Q: The target is the bacterial cation transport regulator ChaB, with this sequence: MAELNAEKRDDLDKGSFAFPKQRKEPLEDATHVRNAIARFNQVKDVSDDERDEAWKRIKAAAKKHGVDVKEKSWREIGK

The starting antibody Fv is: VH: EVQLQESGPGLVKPSQSLSLTCTVTGYSISNIQFWNWLRQLPGNKLEWMGYILSPVVINYNPSLKRRISITRDTSKNQFFLQLNSVTTEDTATYYCARANVETWNGMDYWGQGTSVTVSS VL: DIQMTQTTSSLSASLGDRVTISCRASQDISNHLNWYQQKPDGTVKLLIYYASNLHSGVPSRFSGSGSGTDYSLTISNLDQDDIATYFCQQNVYSVPTFGGGTKLEIK

Predicted starting complex, target first:
């Protein structure tokens, strides 16, 4: 059996994180989704484009796990 | 130290609305945490009612979703419970509590509880 | 909703005893299990979070264990201040749910 290279193994893990490249904010259950939302503005060294993609992943995971989030930008969390 | 205190009327008539205030001292509610309402029904039955994290992230127990509203006023460092169309089955002790990420959403600070009776 | 069952509703013990309080979830909760102490005056405190982590300020004679669907709270060297009702709670699913409580009394 050929071993997966590091980049392919990283791809297999991407769906489990809000920020897959940084491997930050797991999304595997409702508790993790709640924590990802609460920590969102604390994640460092990420671009606004990465935040936009992370927020899409969080909203998808929130819907899957029964966590309600309004259809608003991540910029609205701290208001 | 973080302190939470519930306040509001202890007696509410059926079909009216129950309104409670949680006053927080020693910590700003504008910090992103989970600000919860719970109640303890007769027979030690603890029930999570809902939380507010921010104006765009509010979650309710589905059993109450048509009757409950949770809001906050960061300038007063307070958050609020409104439960509409109450019946005698809403008679309970009501608690506010903070949950946080560091304790995996464990509720690390609770108010002392306030007794509410729904009766004619 | 996930049902949390504490089969023992009342437990009597003597000062200095070691007691164990059980909690069972209706399905796997993956260690997302908290324990709370409610004193007779209604005051509630977090004891244990994530099955086995002792919350700050809680005496080390309290401990939590278990996995999957079966969890326990152990109180060693029972003290008068431990007279309370103990609740388990899961928070891994969208609606957090509590057990029915176990009242600890000193005989």
């Amino acid at each position: 059996m050929a071993e997966l290279n590091a980049e392919k193994r990283d791809d297999l893990d991407k769906g489990s994180f809000a920020f897959p490249k940084q491997r930050k904010e797991p999304l595997e259950d409702a508790t993790h989704v709640r924590n990802a939302i609460a920590r969102f503005n604390q994640v460092k060294d990420v671009s606004d484009d990465e935040r936009d993609e992370a927020w899409k992943r969080i909203k998808a995971a929130a819907k899957k796990h029964g966590v309600d989030v309004k259809e608003k930008s991540w910029r609205e969390i701290g208001k | 130290e973080v302190q939470l205190q519930e306040s509001g009327p202890g007696l509410v008539k059926p079909s009216q609305s129950l309104s409670l205030t949680c006053t927080v001292t020693g910590y700003s509610i504008s910090n992103i945490q989970f600000w919860n309402w719970l109640r303890q029904l007769p027979g030690n039955k603890l029930e999570w009612m809902g939380y507010i994290l921010s104006p765009v992230v509010i979650n309710y127990n589905p059993s109450l979703k048509r009757r409950i509203s949770i809001t906050r006023d960061t300038s007063k460092n307070q958050f609020f419970l409104q439960l509409n169309s109450v019946t005698t089955e809403d008679t309970a002790t009501y608690y506010c509590a903070r949950a946080n990420v560091e304790t995996w959403n464990g509720m690390d600070y609770w108010g002392q509880g306030t007794s509410v009776t729904v009766s004619s | 909703d996930i049902q949390m069952t504490q089969t023992t509703s009342s437990l009597s013990a003597s000062l200095g005893d070691r007691v164990t309080i059980s909690c069972r979830a209706s399905q796997d909760i993956s260690n997302h299990l908290n324990w709370y102490q409610q004193k007779p005056d209604g005051t509630v405190k977090l004891l244990i979070y994530y099955a086995s982590n002792l919350h700050s300020g809680v005496p080390s004679r309290f401990s939590g264990s278990g996995s999957g669907t079966d969890y326990s709270l152990t109180i060693s060297n029972l003290d008068q201040d431990d007279i309370a009702t103990y609740f388990c709670q899961q928070n891994v699913y969208s609606v957090p749910t509590f057990g029915g409580g176990t009242k600890l009394e000193i005989k």

A: Every structure and outcome here is a computed prediction rather than a measurement.

Q: Numbering each chain sequentially, the first mutation is heavy P55D in CDR-H2. The proline rests against target Lys79, and its backbone hydrogen-bonds to Lys70. How does aspartate fare?

A: It is inferior by the score, so the starting design remains the reference, the best so far. Asp55 still touches target Lys79 and bonds to its backbone, but heavy Val56 loses its backbone bond and packing with target Lys70, and heavy Ile32 leaves target Ile77. Those losses may outweigh the new bond.

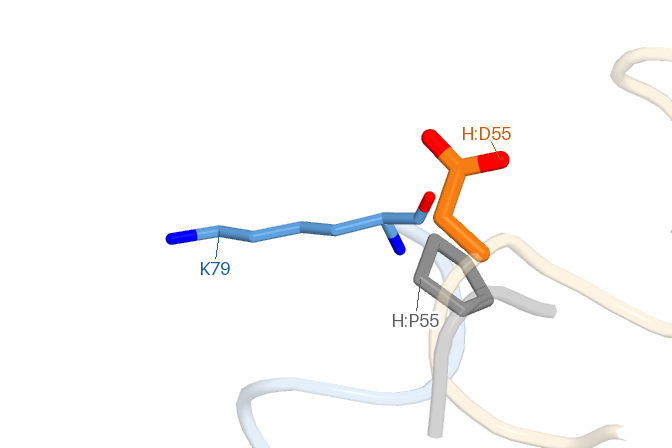
Heavy P55D beside target Lys79, with the old side chain gray, the new one orange and the target blue. Throughout, dashed lines are the polar contacts of just the one model drawn; the text follows the consensus of the predictions, so the two can differ.

Q: Heavy Val57, in the same loop, lies against target Ile37. What does V57K do?

A: By the score it is far inferior, and valine stays. The variant has no reliably predicted pose, so its contacts are unknown. A long, charged side chain plausibly suits this hydrophobic spot poorly.

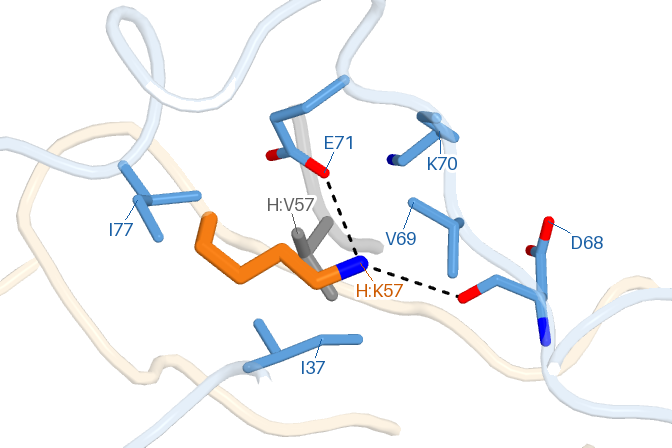
Heavy V57K among target Ile37, Asp68, Val69, Lys70, Glu71 and Ile77.

Q: In CDR-L3, light Val92 touches target Asp29 and shares a backbone hydrogen bond with Ala30. What about V92H?

A: This variant is superior by the score and becomes the reference. His92 keeps the contact with target Asp29 but not the Ala30 bond, while heavy Ser54 gains packing against target Ile77. A polar ring may be a better neighbor for the carboxylate, though the heavy-chain contact could also contribute.

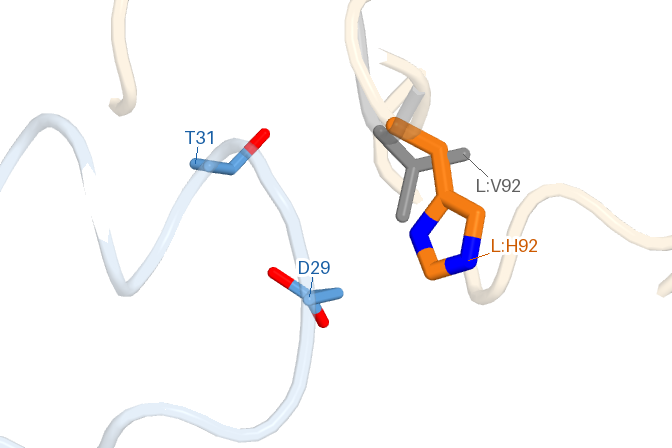
Light V92H with target Asp29 and Thr31.

Q: Heavy Ile58 in CDR-H2 only grazes target Asp68. How does I58E compare?

A: It is inferior by the score and is dropped. Glu58 forms a salt bridge with target Lys70, but that lysine loses its bond to heavy Pro55 and its packing with heavy Val56. Heavy Ile32 also leaves target Ile77. The charge pair seems to cost more useful contacts.

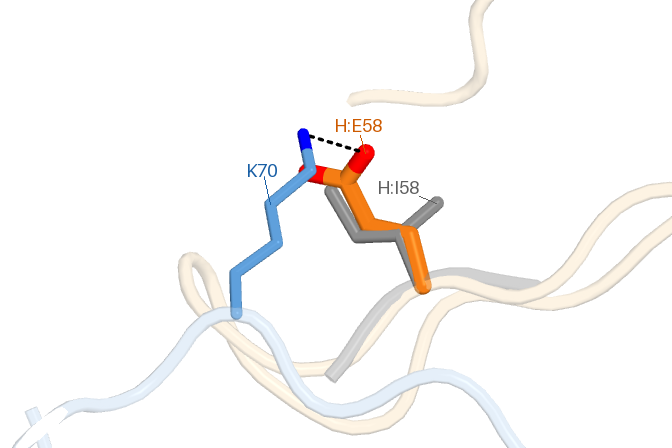
Heavy I58E with target Lys70.

Q: Heavy Val56 pairs its backbone with target Lys70 and sits against Lys70, Lys72 and Glu76. What happens with V56I?

A: Isoleucine is superior by the score and joins light His92 in the reference. It retains those contacts and also reaches target Ile77. The extra carbon probably fills space beside that hydrophobic residue without disturbing the backbone pairing.

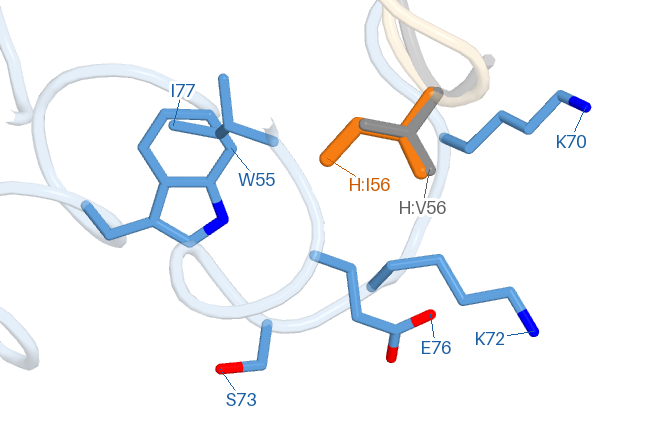
Heavy V56I among target Trp55, Lys70, Lys72, Ser73, Glu76 and Ile77.

Q: Nearby, heavy Ser54 touches target Ile77 and hydrogen-bonds to its backbone. And S54Q?

A: That variant is far inferior by the score, so serine stays. Gln54 still touches target Ile77, but bonds to the backbone of Gly78 instead. Glutamine may be too long to reproduce serine's close-range bond.

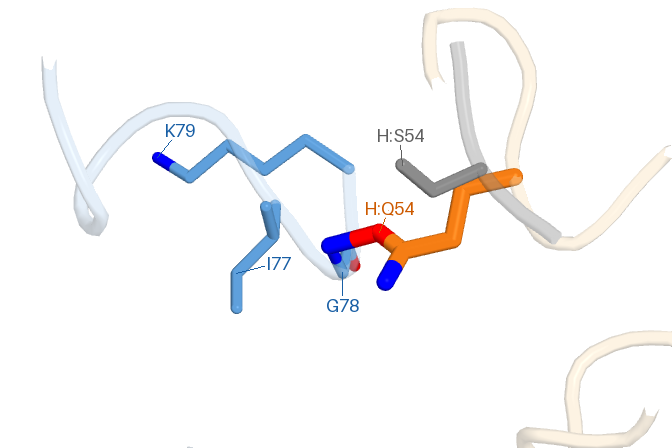
Heavy S54Q with target Ile77, Gly78 and Lys79.

Q: Heavy Ile56 contacts target Lys70, Lys72, Glu76 and Ile77. What does I56Y give?

A: A design inferior by the score, which is set aside. Tyr56 keeps the backbone bond to target Lys70 but packs only against Glu71. Heavy Ser54 and Pro55 lose their hydrogen bonds, and the proline leaves target Lys79. The ring appears too bulky for the space isoleucine occupies.

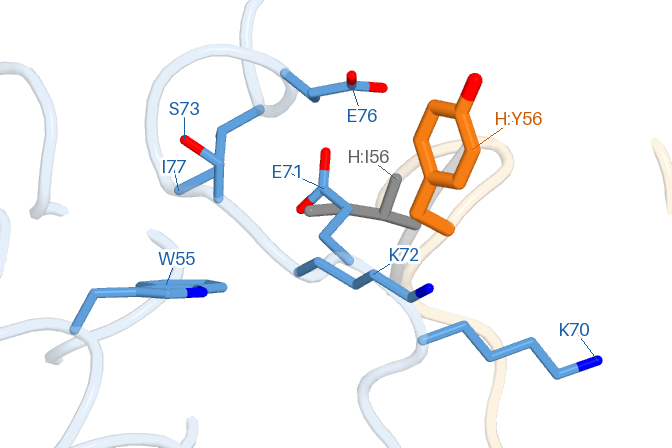
Heavy I56Y with target Trp55, Lys70 through Ser73, Glu76 and Ile77.

Q: From the same isoleucine and the same contacts, how does heavy I56N do?

A: It is far inferior by the score, and isoleucine remains. Asn56 touches only target Glu71 and lacks the Lys70 backbone bond, while heavy Ser54 and Pro55 again lose their bonds. New ones, from heavy Val57 to target Glu71 and light His32 to target Asp29, do not compensate. Asparagine is close to isoleucine in size, suggesting that hydrophobic character helps seat this loop.

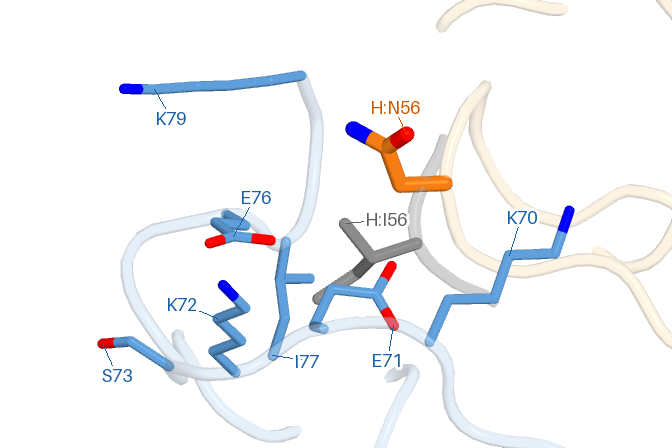
Heavy I56N with target Lys70 through Ser73, Glu76, Ile77 and Lys79.

Q: Light His92 rests against target Asp29. What comes of H92N?

A: By the score, asparagine is far inferior, so histidine is kept. The predicted pose is too uncertain to explain why, but polarity alone seems insufficient at this position.

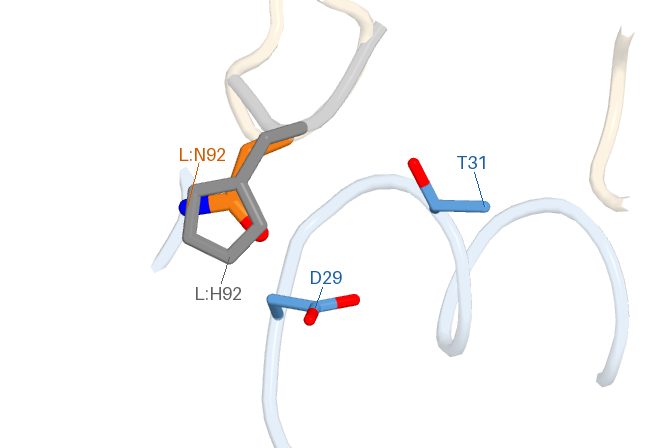
Light H92N with target Asp29 and Thr31.

Q: Light Ser94, also in CDR-L3, lies against target Gly66. What about S94Q?

A: The variant is inferior by the score and is not kept. Gln94 still touches target Gly66, and heavy Val57 gains contact with target Val69, so the contacts offer no clear explanation. A small residue may fit more easily against the target's backbone.

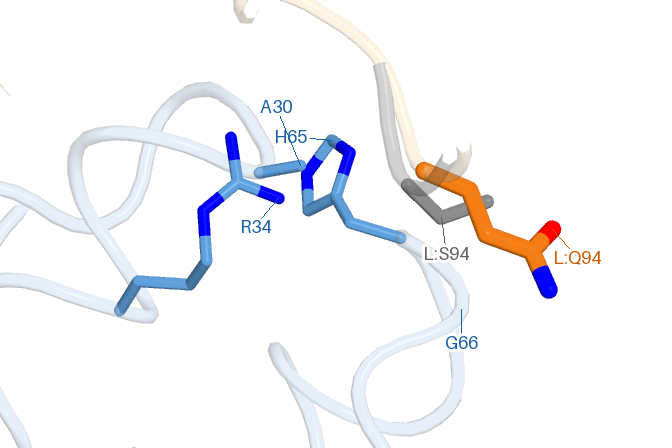
Light S94Q with target Ala30, Arg34, His65 and Gly66.

Q: Heavy Asn59 in CDR-H2 touches target Val67 and Asp68 and bonds to the Asp68 backbone. How does N59H fare?

A: Histidine is far inferior by the score, leaving the reference as it is. It touches and hydrogen-bonds to target Asp68, but the bond to the backbone and the Val67 contact are gone. The compact amide probably matches this target loop in a way the ring cannot.

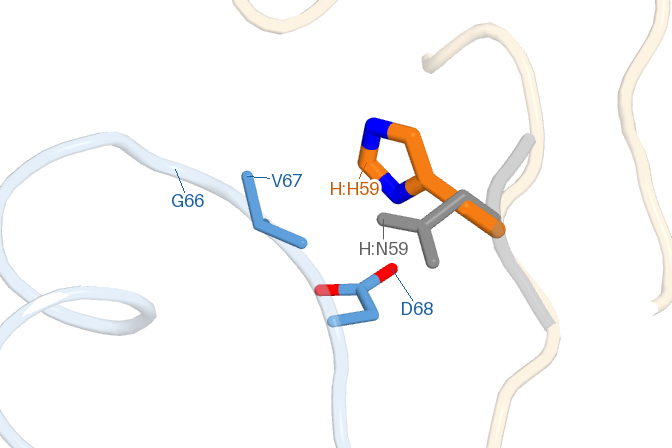
Heavy N59H with target Gly66, Val67 and Asp68.

Q: In CDR-H3, heavy Asn105 hydrogen-bonds to target Arg34 and Asn35. What does N105Q do?

A: It is superior by the score and is carried forward. Gln105 keeps both bonds, adds one to the backbone of target Thr31 and packs against Arg34. Heavy Val101 trades packing against target Asn35 for a backbone bond to it, and heavy Trp104 exchanges target Thr31 for Asn35. One more methylene likely lets the same amide engage more of this helical surface.

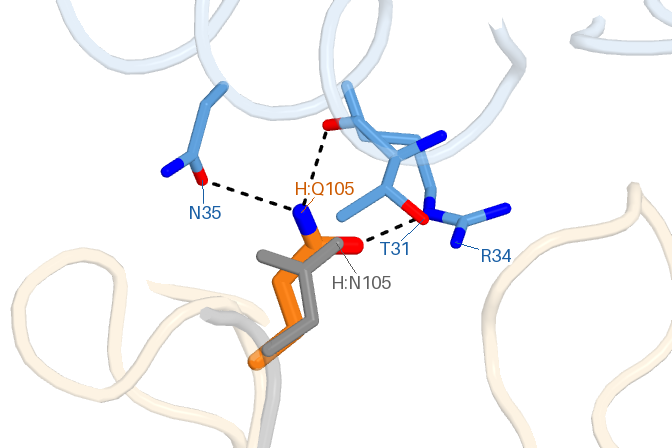
Heavy N105Q with target Thr31, Arg34 and Asn35.

Q: In this reference, heavy Ile56 touches target Trp55, Lys72, Glu76 and Ile77. What if I56V restores the valine?

A: The reversal is inferior by the score, so isoleucine stays. Val56 holds the backbone bond to target Lys70 but packs only against Glu76, and heavy Ser54 loses its bond to target Ile77. This supports the idea that isoleucine's extra reach fills the site and steadies its neighbors.

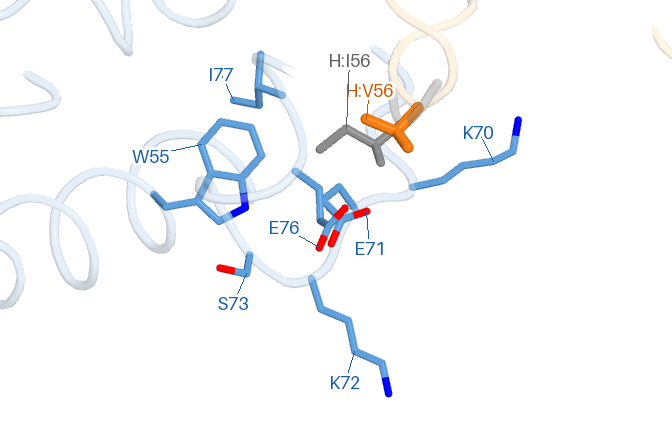
Heavy I56V with target Trp55, Lys70 through Ser73, Glu76 and Ile77.

Q: Heavy Tyr51 in CDR-H2 leans on target Arg34. How does Y51V compare?

A: By the score it is inferior, and tyrosine is retained. Val51 makes no consistent contact with the target. Among several nearby shifts, target Arg34 gains a bond to heavy Asn59 but loses the one to heavy Gln105. The aromatic ring may help hold the arginine in position for its partners.

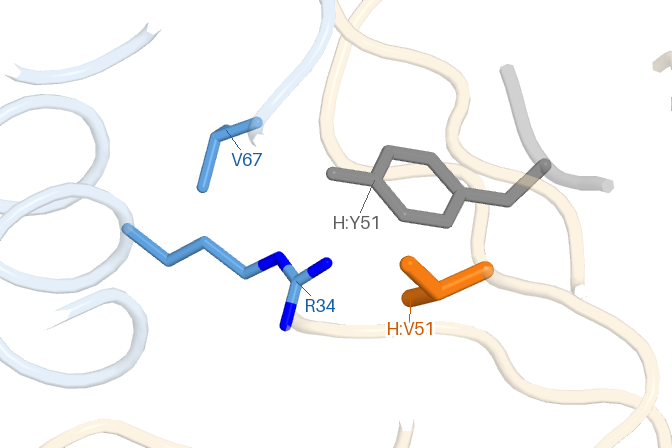
Heavy Y51V with target Arg34 and Val67.

Q: Light Tyr93 in CDR-L3 bonds to target Arg34 through its backbone. And Y93P?

A: Proline is far inferior by the score and is dropped. It merely brushes target Ala30 and Arg34, without that bond, although light His32 gains one to target Asp29. Proline restricts the backbone and may turn it away from the arginine, but losing the tyrosine ring could matter too.

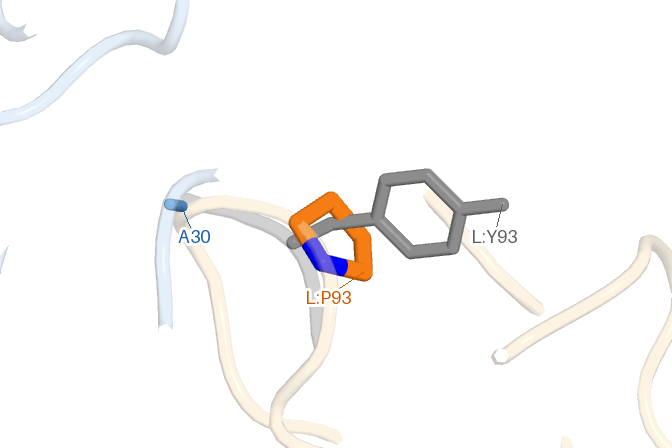
Light Y93P with target Ala30.

Q: In the same loop, the backbone of light Asn91 bonds to target Thr31 and Arg34. What happens with N91V?

A: The two are about level by the score, and the reference keeps asparagine. Val91 makes both bonds, while gains and losses elsewhere appear to balance. The swap is probably tolerated because this position works through its backbone.

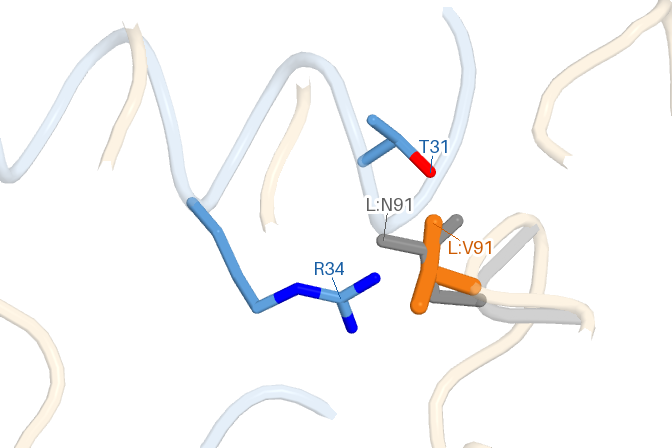
Light N91V with target Thr31 and Arg34.

Q: Returning to light Ser94, against target Gly66, what does S94E give?

A: Glutamate is inferior by the score, so serine remains. The target Gly66 contact persists and light His32 gains a bond to target Asp29, neither of which explains the result. Since neutral glutamine also falls short, length is a likelier cause than charge alone.

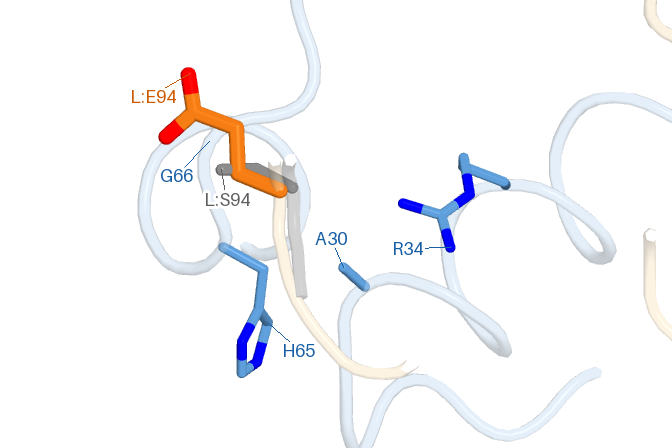
Light S94E with target Ala30, Arg34, His65 and Gly66.

Q: Heavy Pro55 still bonds to target Lys70 and touches Lys79. How does P55D fare in the current reference?

A: This time it is roughly equal by the score, and proline stays. Asp55 preserves both contacts, and only the contact between heavy Ile56 and target Trp55 is lost. The backbone pairing of heavy position 56 with target Lys70 now survives, which may explain why the same mutation costs less here.

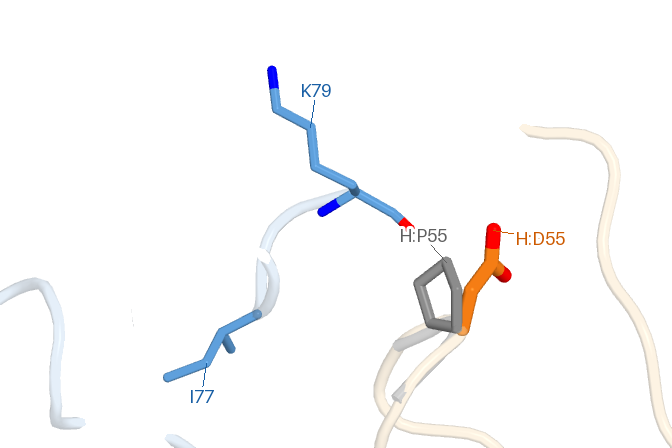
Heavy P55D with target Ile77 and Lys79.

Q: Which design is best overall?

A: The one carrying light V92H + heavy V56I + heavy N105Q. It is far superior to the start by the score, and its interface is predicted with confidence. Its sequence is: VH: EVQLQESGPGLVKPSQSLSLTCTVTGYSISNIQFWNWLRQLPGNKLEWMGYILSPIVINYNPSLKRRISITRDTSKNQFFLQLNSVTTEDTATYYCARANVETWQGMDYWGQGTSVTVSS VL: DIQMTQTTSSLSASLGDRVTISCRASQDISNHLNWYQQKPDGTVKLLIYYASNLHSGVPSRFSGSGSGTDYSLTISNLDQDDIATYFCQQNHYSVPTFGGGTKLEIK

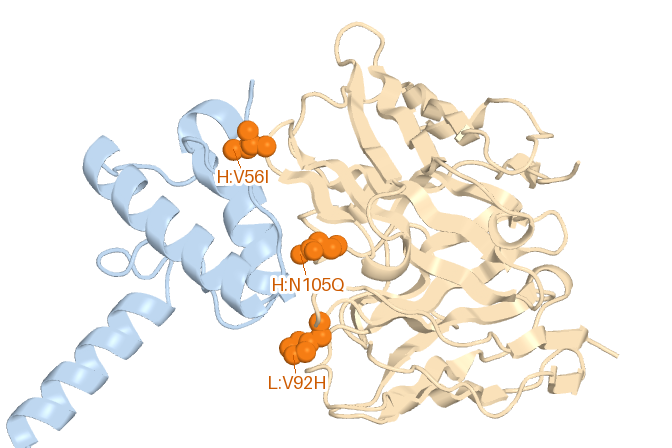
The whole final complex, with the target pale blue, the binder pale orange and the side chains that differ from the start as orange spheres.

Q: What does this target want from a binder?

A: The predictions favor a close fit to two patches. Around target Thr31, Arg34 and Asn35, they favor glutamine's long amide at heavy 105, an aromatic ring at heavy 51 and backbone bonds from light 91 and 93. Histidine is preferred at light 92, beside target Asp29, and a small residue at light 94.

Along target Asp68 to Lys79, they favor isoleucine at heavy 56, paired with the Lys70 backbone and reaching Ile77. Short polar side chains at heavy 54 and 59 bond to the target's backbone, while hydrophobic heavy Val57 covers target Ile37 and Val69.

They disfavor larger residues at heavy 54, heavy 59 and light 94, lysine at heavy 57, proline at light 93, and a smaller, polar or aromatic replacement for heavy Ile56. Even a new salt bridge, as from glutamate at heavy 58, is disfavored when it comes at the expense of existing backbone bonds and packing.